Researcher: The site on this eukaryotic thioredoxin domain-containing protein mixes acidic, basic and nonpolar side chains, and our nanobody has to accommodate all three.

The target is: MPIITDYKLPSSVDALDLTAESNSPFFISFHASRDPNTGEPWCPDVRAALPPLKAAFSADAGPRVAFIEVGHRPEWRDTTNVYRTKWNVRNLPTLARYERVDGKVKEVGRLVEGEILDSKRLKEFINGSSASL

The starting nanobody is: QVKLQESGGGLVQPGGSLRLSCASSVPLTGKYYRGWYRQAPGKQRELVAGIISIGYTNYADSVKGRFTISRDDAKNTVFLQMNSLTTEDTAVYYCNAEVGVRGDWDGYWGQGTQVTVSS

The predicted pose of the binder on its target:
């Protein structure tokens, strides 16, 4: 399954396991948590982005993505939120791309908010090589 | 203070159409979201359709191709055109507006309008 909804995010980028060729590139999409009253993410930009994200990662042979909920509004507003401090998430949604570069795992790019809604840009970001980013 | 007023609900036969309206008491500027949700008795409120300020829309799978969200910014109003209605569409329909502030959102809800699809 290329979309992972129960992924256990490690403490840092360095701990992502990209040693196997099939594990790279790896994507993480950071989302507002679901509102229990509606079942939808509390952030409207995340709600708008979910359909194109799911479509873009639907191929079984395509790259993997983890969908990570970063918290409800109070947790997101907290400047000590781990996704802000350890993963540099400043916008919701954020789609980040990770690769093994020179023997180390690095974030090689990201798309935020409305950039994810641009289908050409999204496809290029997902399917492009790290050299072209 | 954003206040929302729905109109256009009612009783309609299967296969019929309705158009819901939701007027906002004030213009929404900057980042905003306008949406329609519905809640049938004994069920959780669910998304029907939404539109964000830059024009992208989203729809529940159950209404794709039958319902259309649109807006008239001059009237501060969003619409839900509902075609090919079935009894499964019977619910109270709520309009929603959210205004974006520094990566957070202030949310507002209307009181709801009943849509009943019955022969």
């Amino acid at each position: 399954m290329p979309i992972i909804t129960d992924y256990k995010l490690p403490s840092s980028v360095d701990a992502l396991d990209l040693t196997a060729e099939s594990n790279s590139p790896f994507f993480i999409s950071f989302h507002a948590s679901r509102d229990p009253n509606t079942g939808e993410p509390w952030c409207p930009d995340v709600r708008a982005a979910l359909p194109p994200l799911k479509a873009a990662f639907s191929a079984d042979a395509g790259p993997r993505v983890a969908f990570i909920e970063v918290g409800h509004r109070p947790e997101w507003r907290d400047t000590t939120n781990v996704y802000r401090t350890k993963w540099n998430v400043r916008n919701l949604p954020t789609l980040a791309r990770y690769e093994r570069v020179d023997g180390k795992v690095k974030e090689v790019g990201r798309l935020v908010e409305g950039e994810i809604l641009d289908s050409k840009r999204l496809k290029e970001f997902i399917n492009g090589s790290s050299a072209s980013l | 203070q954003v206040k929302l007023q729905e109109s256009g609900g009612g009783l309609v036969q299967p296969g019929g159409s309705l158009r819901l309206s939701c007027a906002s008491s004030v213009p929404l500027t900057g980042k905003y979201y306008r949406g329609w949700y519905r809640q049938a008795p004994g069920k959780q409120r669910e998304l029907v359709a939404g539109i964000i300020s830059i024009g992208y829309t989203n729809y529940a799978d159950s209404v794709k191709g039958r319902f259309t969200i649109s807006r008239d910014d001059a009237k501060n109003t969003v619409f839900l055109q509902m075609n090919s209605l079935t009894t499964e569409d019977t619910a109270v329909y709520y309009c929603n507006a959210e205004v974006g502030v520094r990566g957070d959102w202030d949310g507002y809800w209307g009181q709801g309008t009943q849509v009943t699809v019955s022969s």

Modeller: Every structure and binding outcome here is predicted, not measured. Numbering runs sequentially along each chain, without an antibody scheme. Mutations are always in the nanobody, and each step is compared with the baseline, the best design so far.

Researcher: Begin with Glu98Tyr in CDR3. The glutamate lies against the target's Pro44 and forms salt bridges with its Arg47 and Arg73. Would this improve on the baseline?

Modeller: No, a large predicted setback, with no reliable binding pose. Tyrosine probably suffers from bringing bulk and no charge to two arginines.

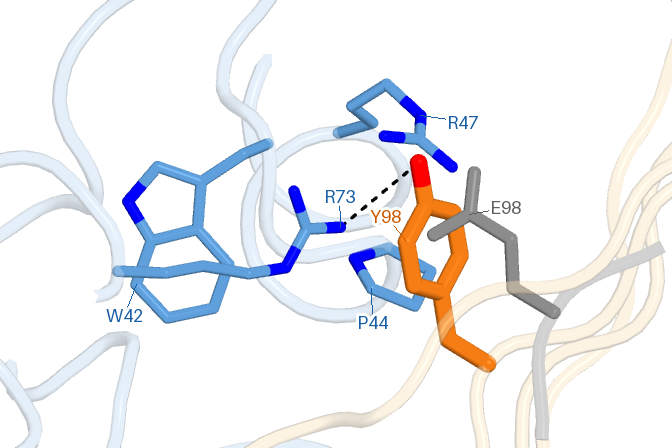
Glu98Tyr near target Trp42, Pro44, Arg47 and Arg73, with the old side chain gray, the new one orange and target residues blue. Dashes in these pictures mark polar contacts in a single prediction; a bond that most other predictions lack is treated as absent in the text.

Researcher: Also in CDR3, Trp105 rests on the target's Cys43 and Pro44 and has a backbone hydrogen bond with its Arg73. Is Trp105Tyr a weaker or stronger partner?

Modeller: Much weaker, the prediction says, and its placement is uncertain. The smaller ring may cover that patch too poorly.

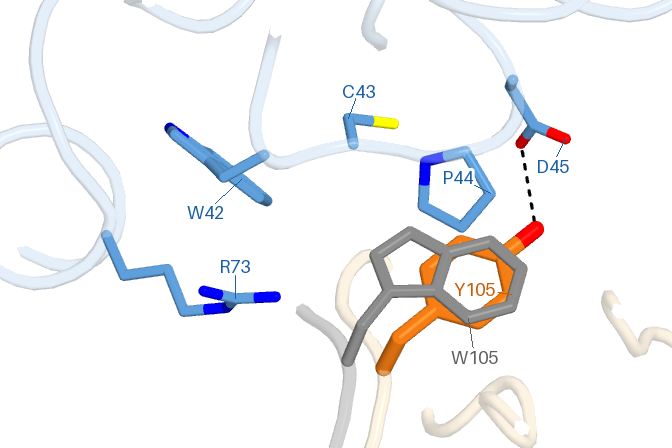
Trp105Tyr beside target Trp42, Cys43, Pro44 and Arg73.

Researcher: Gly100 in CDR3 has no consistent target contact. Is binding preserved with Gly100Arg?

Modeller: Preserved and greatly improved in the model, so this becomes the baseline. Arg100 forms a salt bridge with the target's Glu113. That may help, as may restraining a flexible loop by replacing glycine.

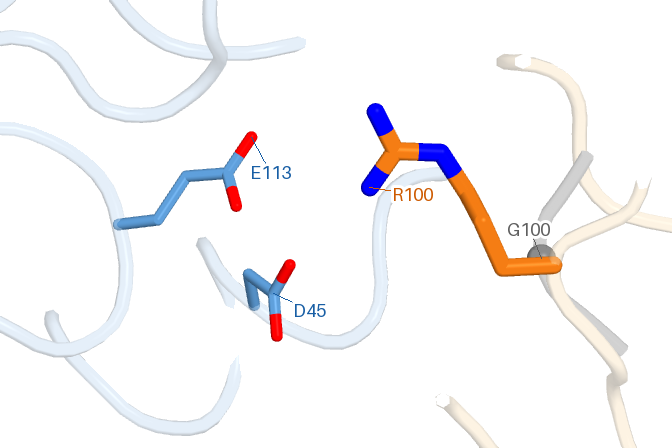
Gly100Arg near target Asp45 and Glu113.

Researcher: Tyr56 in CDR2 touches the target's Leu117 and hydrogen-bonds to its backbone, while Arg100 pairs with Glu113. Predict the consequence of Tyr56Leu with Arg100Lys.

Modeller: Probably far weaker engagement, with no dependable pose. Lysine keeps the charge, so the lost aromatic ring is a suspect, but the two effects can't be separated.

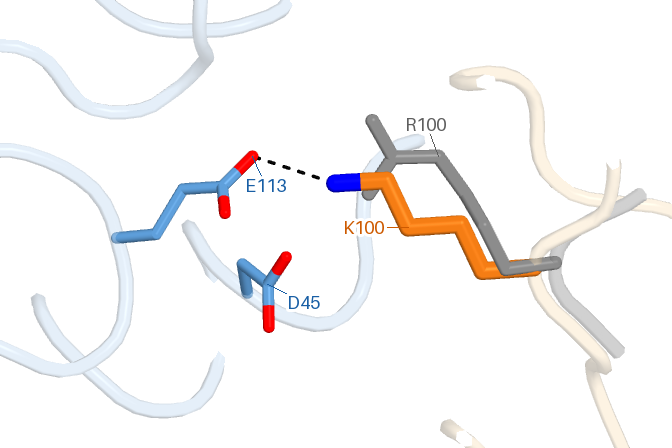
Arg100Lys near target Asp45 and Glu113.

Researcher: Tyr33 in CDR1 leans on the target's Pro44 and Arg47. Would Tyr33Asp be an advance?

Modeller: No, a large computed setback that leaves the pose unresolved. A carboxylate may be costly to bury beside Pro44, close to the target's acidic Asp45.

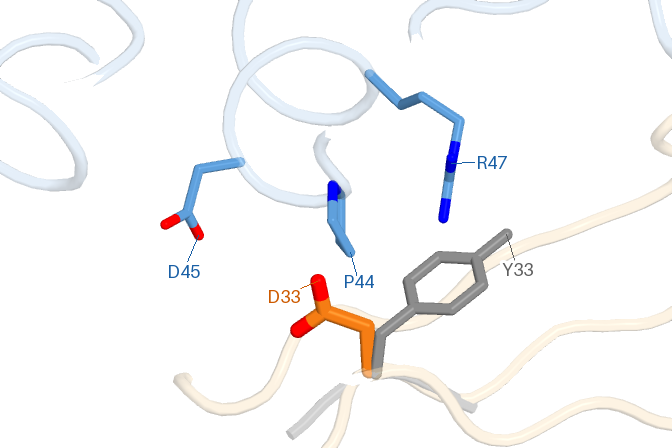
Tyr33Asp overlaid on the baseline pose, with target Pro44, Asp45 and Arg47.

Researcher: Tyr33Phe with Tyr56Phe removes the hydroxyls from the rings contacting the target's Pro44, Arg47 and Leu117. Weaker or stronger?

Modeller: Weaker, by prediction. Phe33 keeps Pro44 but loses Arg47. Phe56 touches the target's Ala48 and Leu117 but cannot make the hydrogen bond. Either change could be responsible.

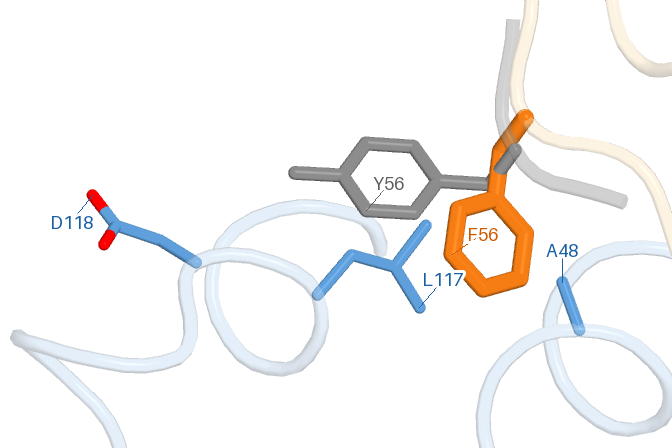
Tyr56Phe near target Ala48, Leu117 and Asp118.

Researcher: Now take Tyr33Met with Asn58Phe. Tyr33 meets the target's Pro44 and Arg47, and Asn58 in CDR2 only grazes its Arg47 and Pro51. Is binding preserved?

Modeller: Yes, essentially preserved in the model, so the baseline stands. Met33 keeps Pro44, Phe58 lies against Arg47 and Ala48, and the nanobody's Tyr37 gains a hydrogen bond to Arg47. However, its Ile52 loses Ala48 and its Tyr56 loses the bond to Leu117. Gains and losses may cancel.

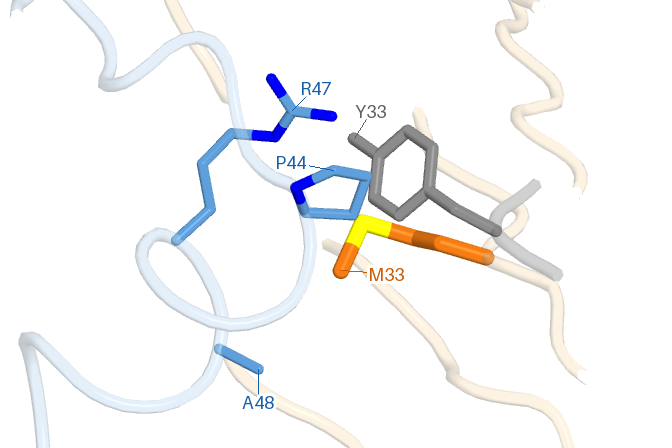
Tyr33Met near target Pro44, Arg47 and Ala48.

Researcher: Tyr33Gly removes that side chain from Pro44 and Arg47 altogether. What do you predict?

Modeller: Probably stronger engagement, and it becomes the baseline. Gly33 hardly reaches Pro44, and Glu98 loses its bridge to Arg47. Yet the nanobody's Tyr37 now hydrogen-bonds to Arg47, Asn58 meets Ala48, and Trp105 adds the target's Trp42. Removing the ring may let its neighbours settle closer.

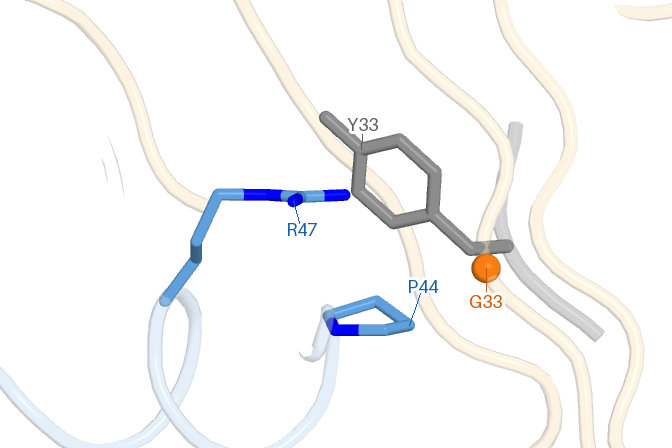
Tyr33Gly near target Pro44 and Arg47.

Researcher: In this baseline, Asp106 in CDR3 forms a salt bridge with the target's Arg77. Would Asp106Glu be an improvement?

Modeller: No, it's predicted to be a lateral change, and we keep aspartate. Glu106 finds no lasting contact, which suggests this bridge contributes little.

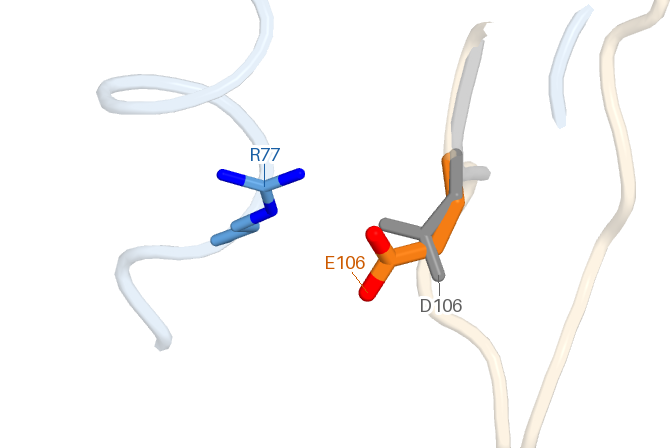
Asp106Glu near target Arg77.

Researcher: Tyr56 still touches and hydrogen-bonds to the target's Leu117, and Glu98 contacts its Pro44 and Arg73. Is Tyr56Phe with Glu98Pro weaker or stronger?

Modeller: Far weaker, it appears from the model, which cannot place it with confidence. A hydroxyl and a charge disappear together, and proline may also distort the base of CDR3.

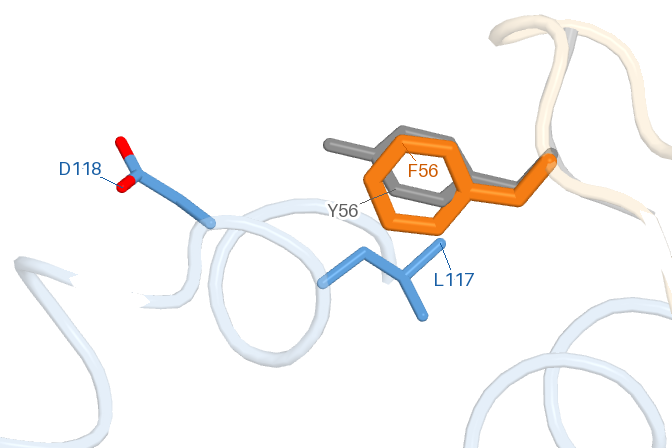
Tyr56Phe overlaid on the baseline pose, with target Leu117 and Asp118.

Researcher: Arg100Ser removes the side chain that pairs with the target's Glu113. Is binding preserved?

Modeller: Yes, essentially preserved by prediction, though Arg100 stays in the baseline. Ser100 makes no regular contact, and the nanobody's Lys31 loses its bridge to the target's Asp45. So the arginine's charge looks dispensable here, and its earlier gain may owe more to replacing glycine.

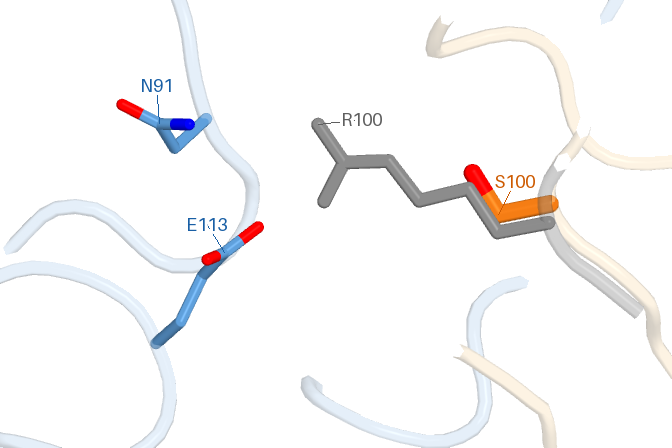
Arg100Ser near target Asn91 and Glu113.

Researcher: Gly33 only brushes the target's Pro44. Predict the consequence of Gly33Pro.

Modeller: Probably much weaker engagement, without a credible pose. Proline restricts the backbone and removes its amide hydrogen, which may upset the nanobody's local structure.

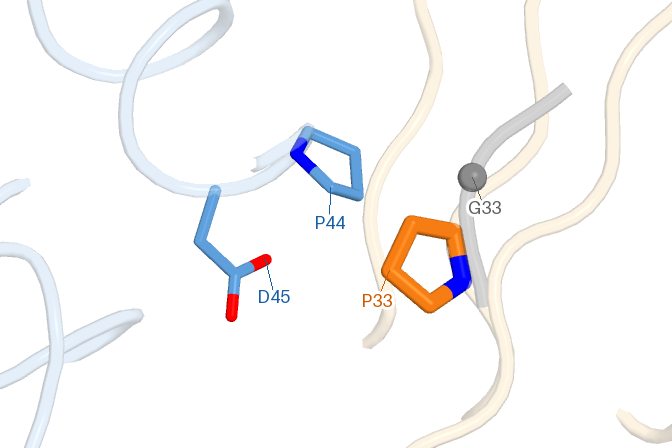
Gly33Pro near target Pro44 and Asp45.

Researcher: Ile52 in CDR2 sits against the target's Pro44 and Ala48, and Glu98 meets its Pro44 and Arg73. Would Ile52Val with Glu98Leu beat the baseline?

Modeller: No, a large modelled setback. Val52 keeps both contacts. Leu98 keeps Pro44 but has no salt bridge, and the nanobody's Trp109 loses the target's Thr38. The missing charge is the likelier cause, though it isn't isolated.

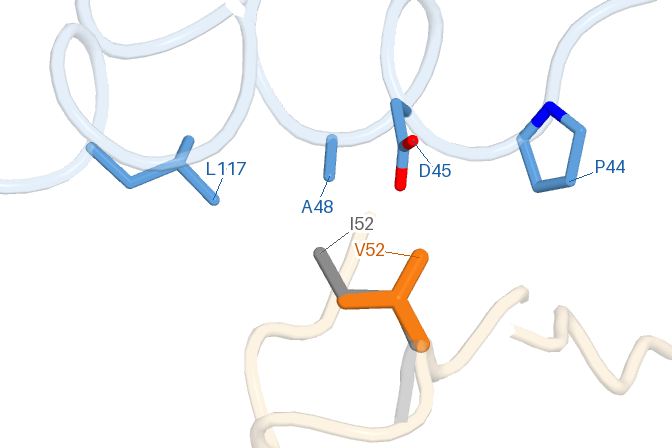
Ile52Val near target Pro44, Ala48 and Leu117.

Researcher: Consider Glu98Tyr alone again, now with Gly33 and Arg100 present. The glutamate touches Pro44 and bridges to Arg73. Weaker or stronger?

Modeller: Weaker, according to the prediction. This time the ring settles against the target's Trp42, Pro44 and Arg73, but the extra surface contact apparently doesn't repay the lost charge pairing.

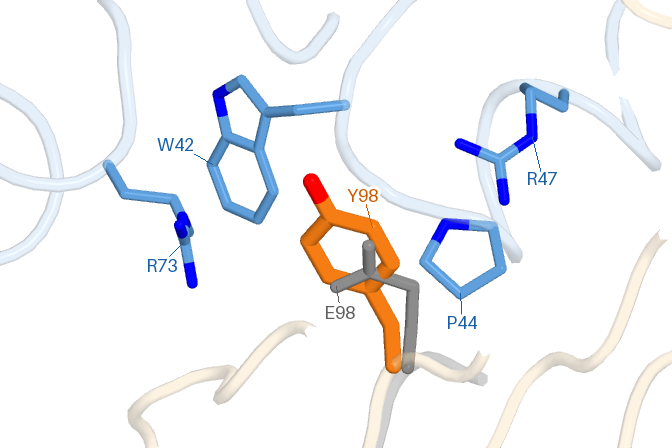
Glu98Tyr among target Trp42, Pro44, Arg47 and Arg73.

Researcher: Gly33Arg with Glu98Ile replaces both the glycine skimming Pro44 and the acid paired with Arg73. Is binding preserved?

Modeller: No, it's sharply reduced in the model, and no pose is trustworthy. Adding a positive charge and removing a negative one near the target's arginines could each hurt.

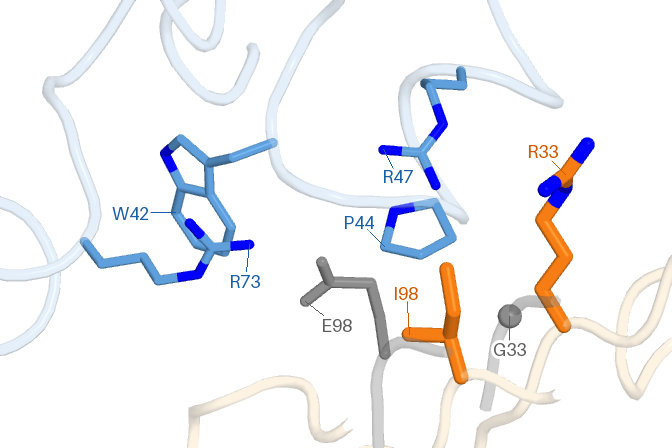
Glu98Ile and Gly33Arg, with target Trp42, Pro44, Arg47 and Arg73.

Researcher: Asn58 now touches the target's Ala48, while Glu98 has Pro44 and Arg73. What do you predict for Asn58Phe with Glu98Asp?

Modeller: Probably stronger engagement, and both mutations enter the baseline. Phe58 covers Arg47 and Ala48, and Asp98 keeps Pro44 while bridging to both Arg47 and Arg73. The nanobody's Tyr56 gains Ala48 but gives up its hydrogen bond to Leu117. The shorter acid may fit better between the arginines, and the ring adds nonpolar contact, but neither can take sole credit.

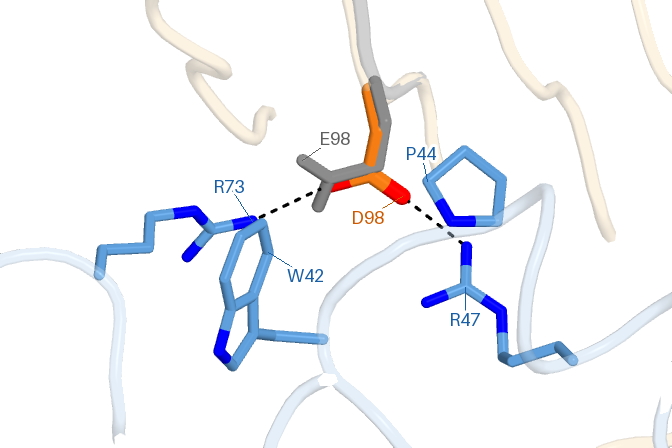
Glu98Asp among target Trp42, Pro44, Arg47 and Arg73.

Researcher: Phe58 lies over the target's Arg47 and Ala48. Trp105 covers its Trp42, Cys43 and Pro44, with backbone hydrogen bonds to Arg73 and Arg77. Would Phe58Val with Trp105Val be an improvement?

Modeller: No, a large predicted setback, with no convincing placement. Valine is nonpolar but probably too small to stand in for one or both rings.

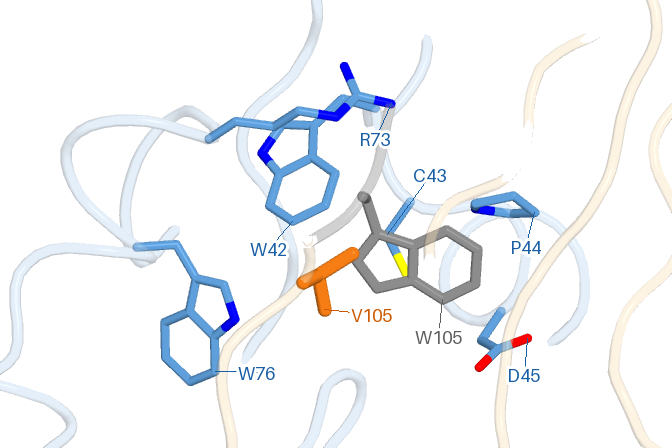
Trp105Val near target Trp42, Cys43, Pro44 and Arg73.

Researcher: Trp105Gln alone puts an amide where the indole meets Trp42, Cys43 and Pro44. Weaker or stronger?

Modeller: Much weaker, the model suggests, and again the pose is uncertain. Backbone hydrogen bonds remain possible with glutamine, so the indole's broad nonpolar face is probably what matters.

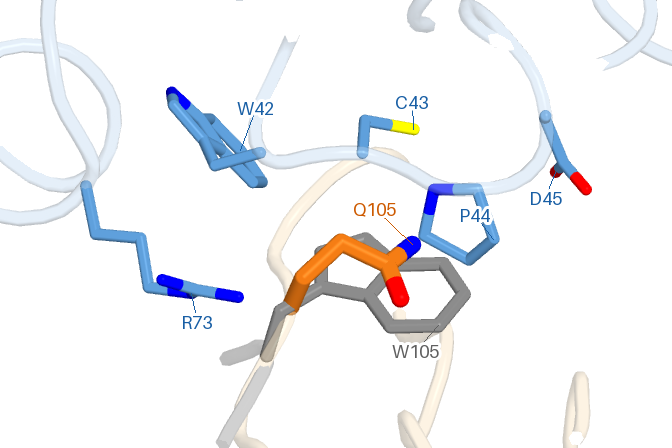
Trp105Gln near target Trp42, Cys43, Pro44 and Arg73.

Researcher: Which design comes out best overall?

Modeller: The one carrying Tyr33Gly, Asn58Phe, Glu98Asp and Gly100Arg. It is predicted to bind far better than the start, and its modelled interface is confident.

Its sequence is: QVKLQESGGGLVQPGGSLRLSCASSVPLTGKYGRGWYRQAPGKQRELVAGIISIGYTFYADSVKGRFTISRDDAKNTVFLQMNSLTTEDTAVYYCNADVRVRGDWDGYWGQGTQVTVSS

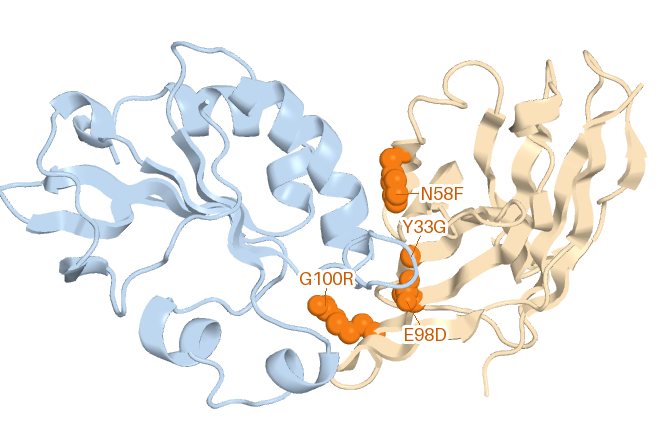
The final complex, with the target pale blue, the nanobody pale orange and side chains that differ from the start as orange spheres.

Researcher: What does this target want from a binder?

Modeller: The predictions favor tryptophan at nanobody position 105, over the target's Trp42, Cys43 and Pro44, and an acid at 98, facing its Arg47 and Arg73. The best design uses aspartate there, together with Phe58 over Arg47 and Ala48. Ile52 and Tyr56 extend the nonpolar contact across Pro44, Ala48 and Leu117, and glycine at 33 seems to leave room for a closer fit.

Around the edge, nanobody Lys31 and Arg100 meet the target's acids, and Asp104 and Asp106 meet its Arg77, though the bridges from 100 and 106 look expendable. Framework residues Tyr37, Gln44, Leu47 and Trp109 contact the target's loop from Pro36 to Glu40.

The predictions argue against shrinking Trp105, putting uncharged residues at 98, placing aspartate or proline at 33, or returning to glycine at 100. Every variant that replaces Tyr56 also fares worse, though always alongside another mutation.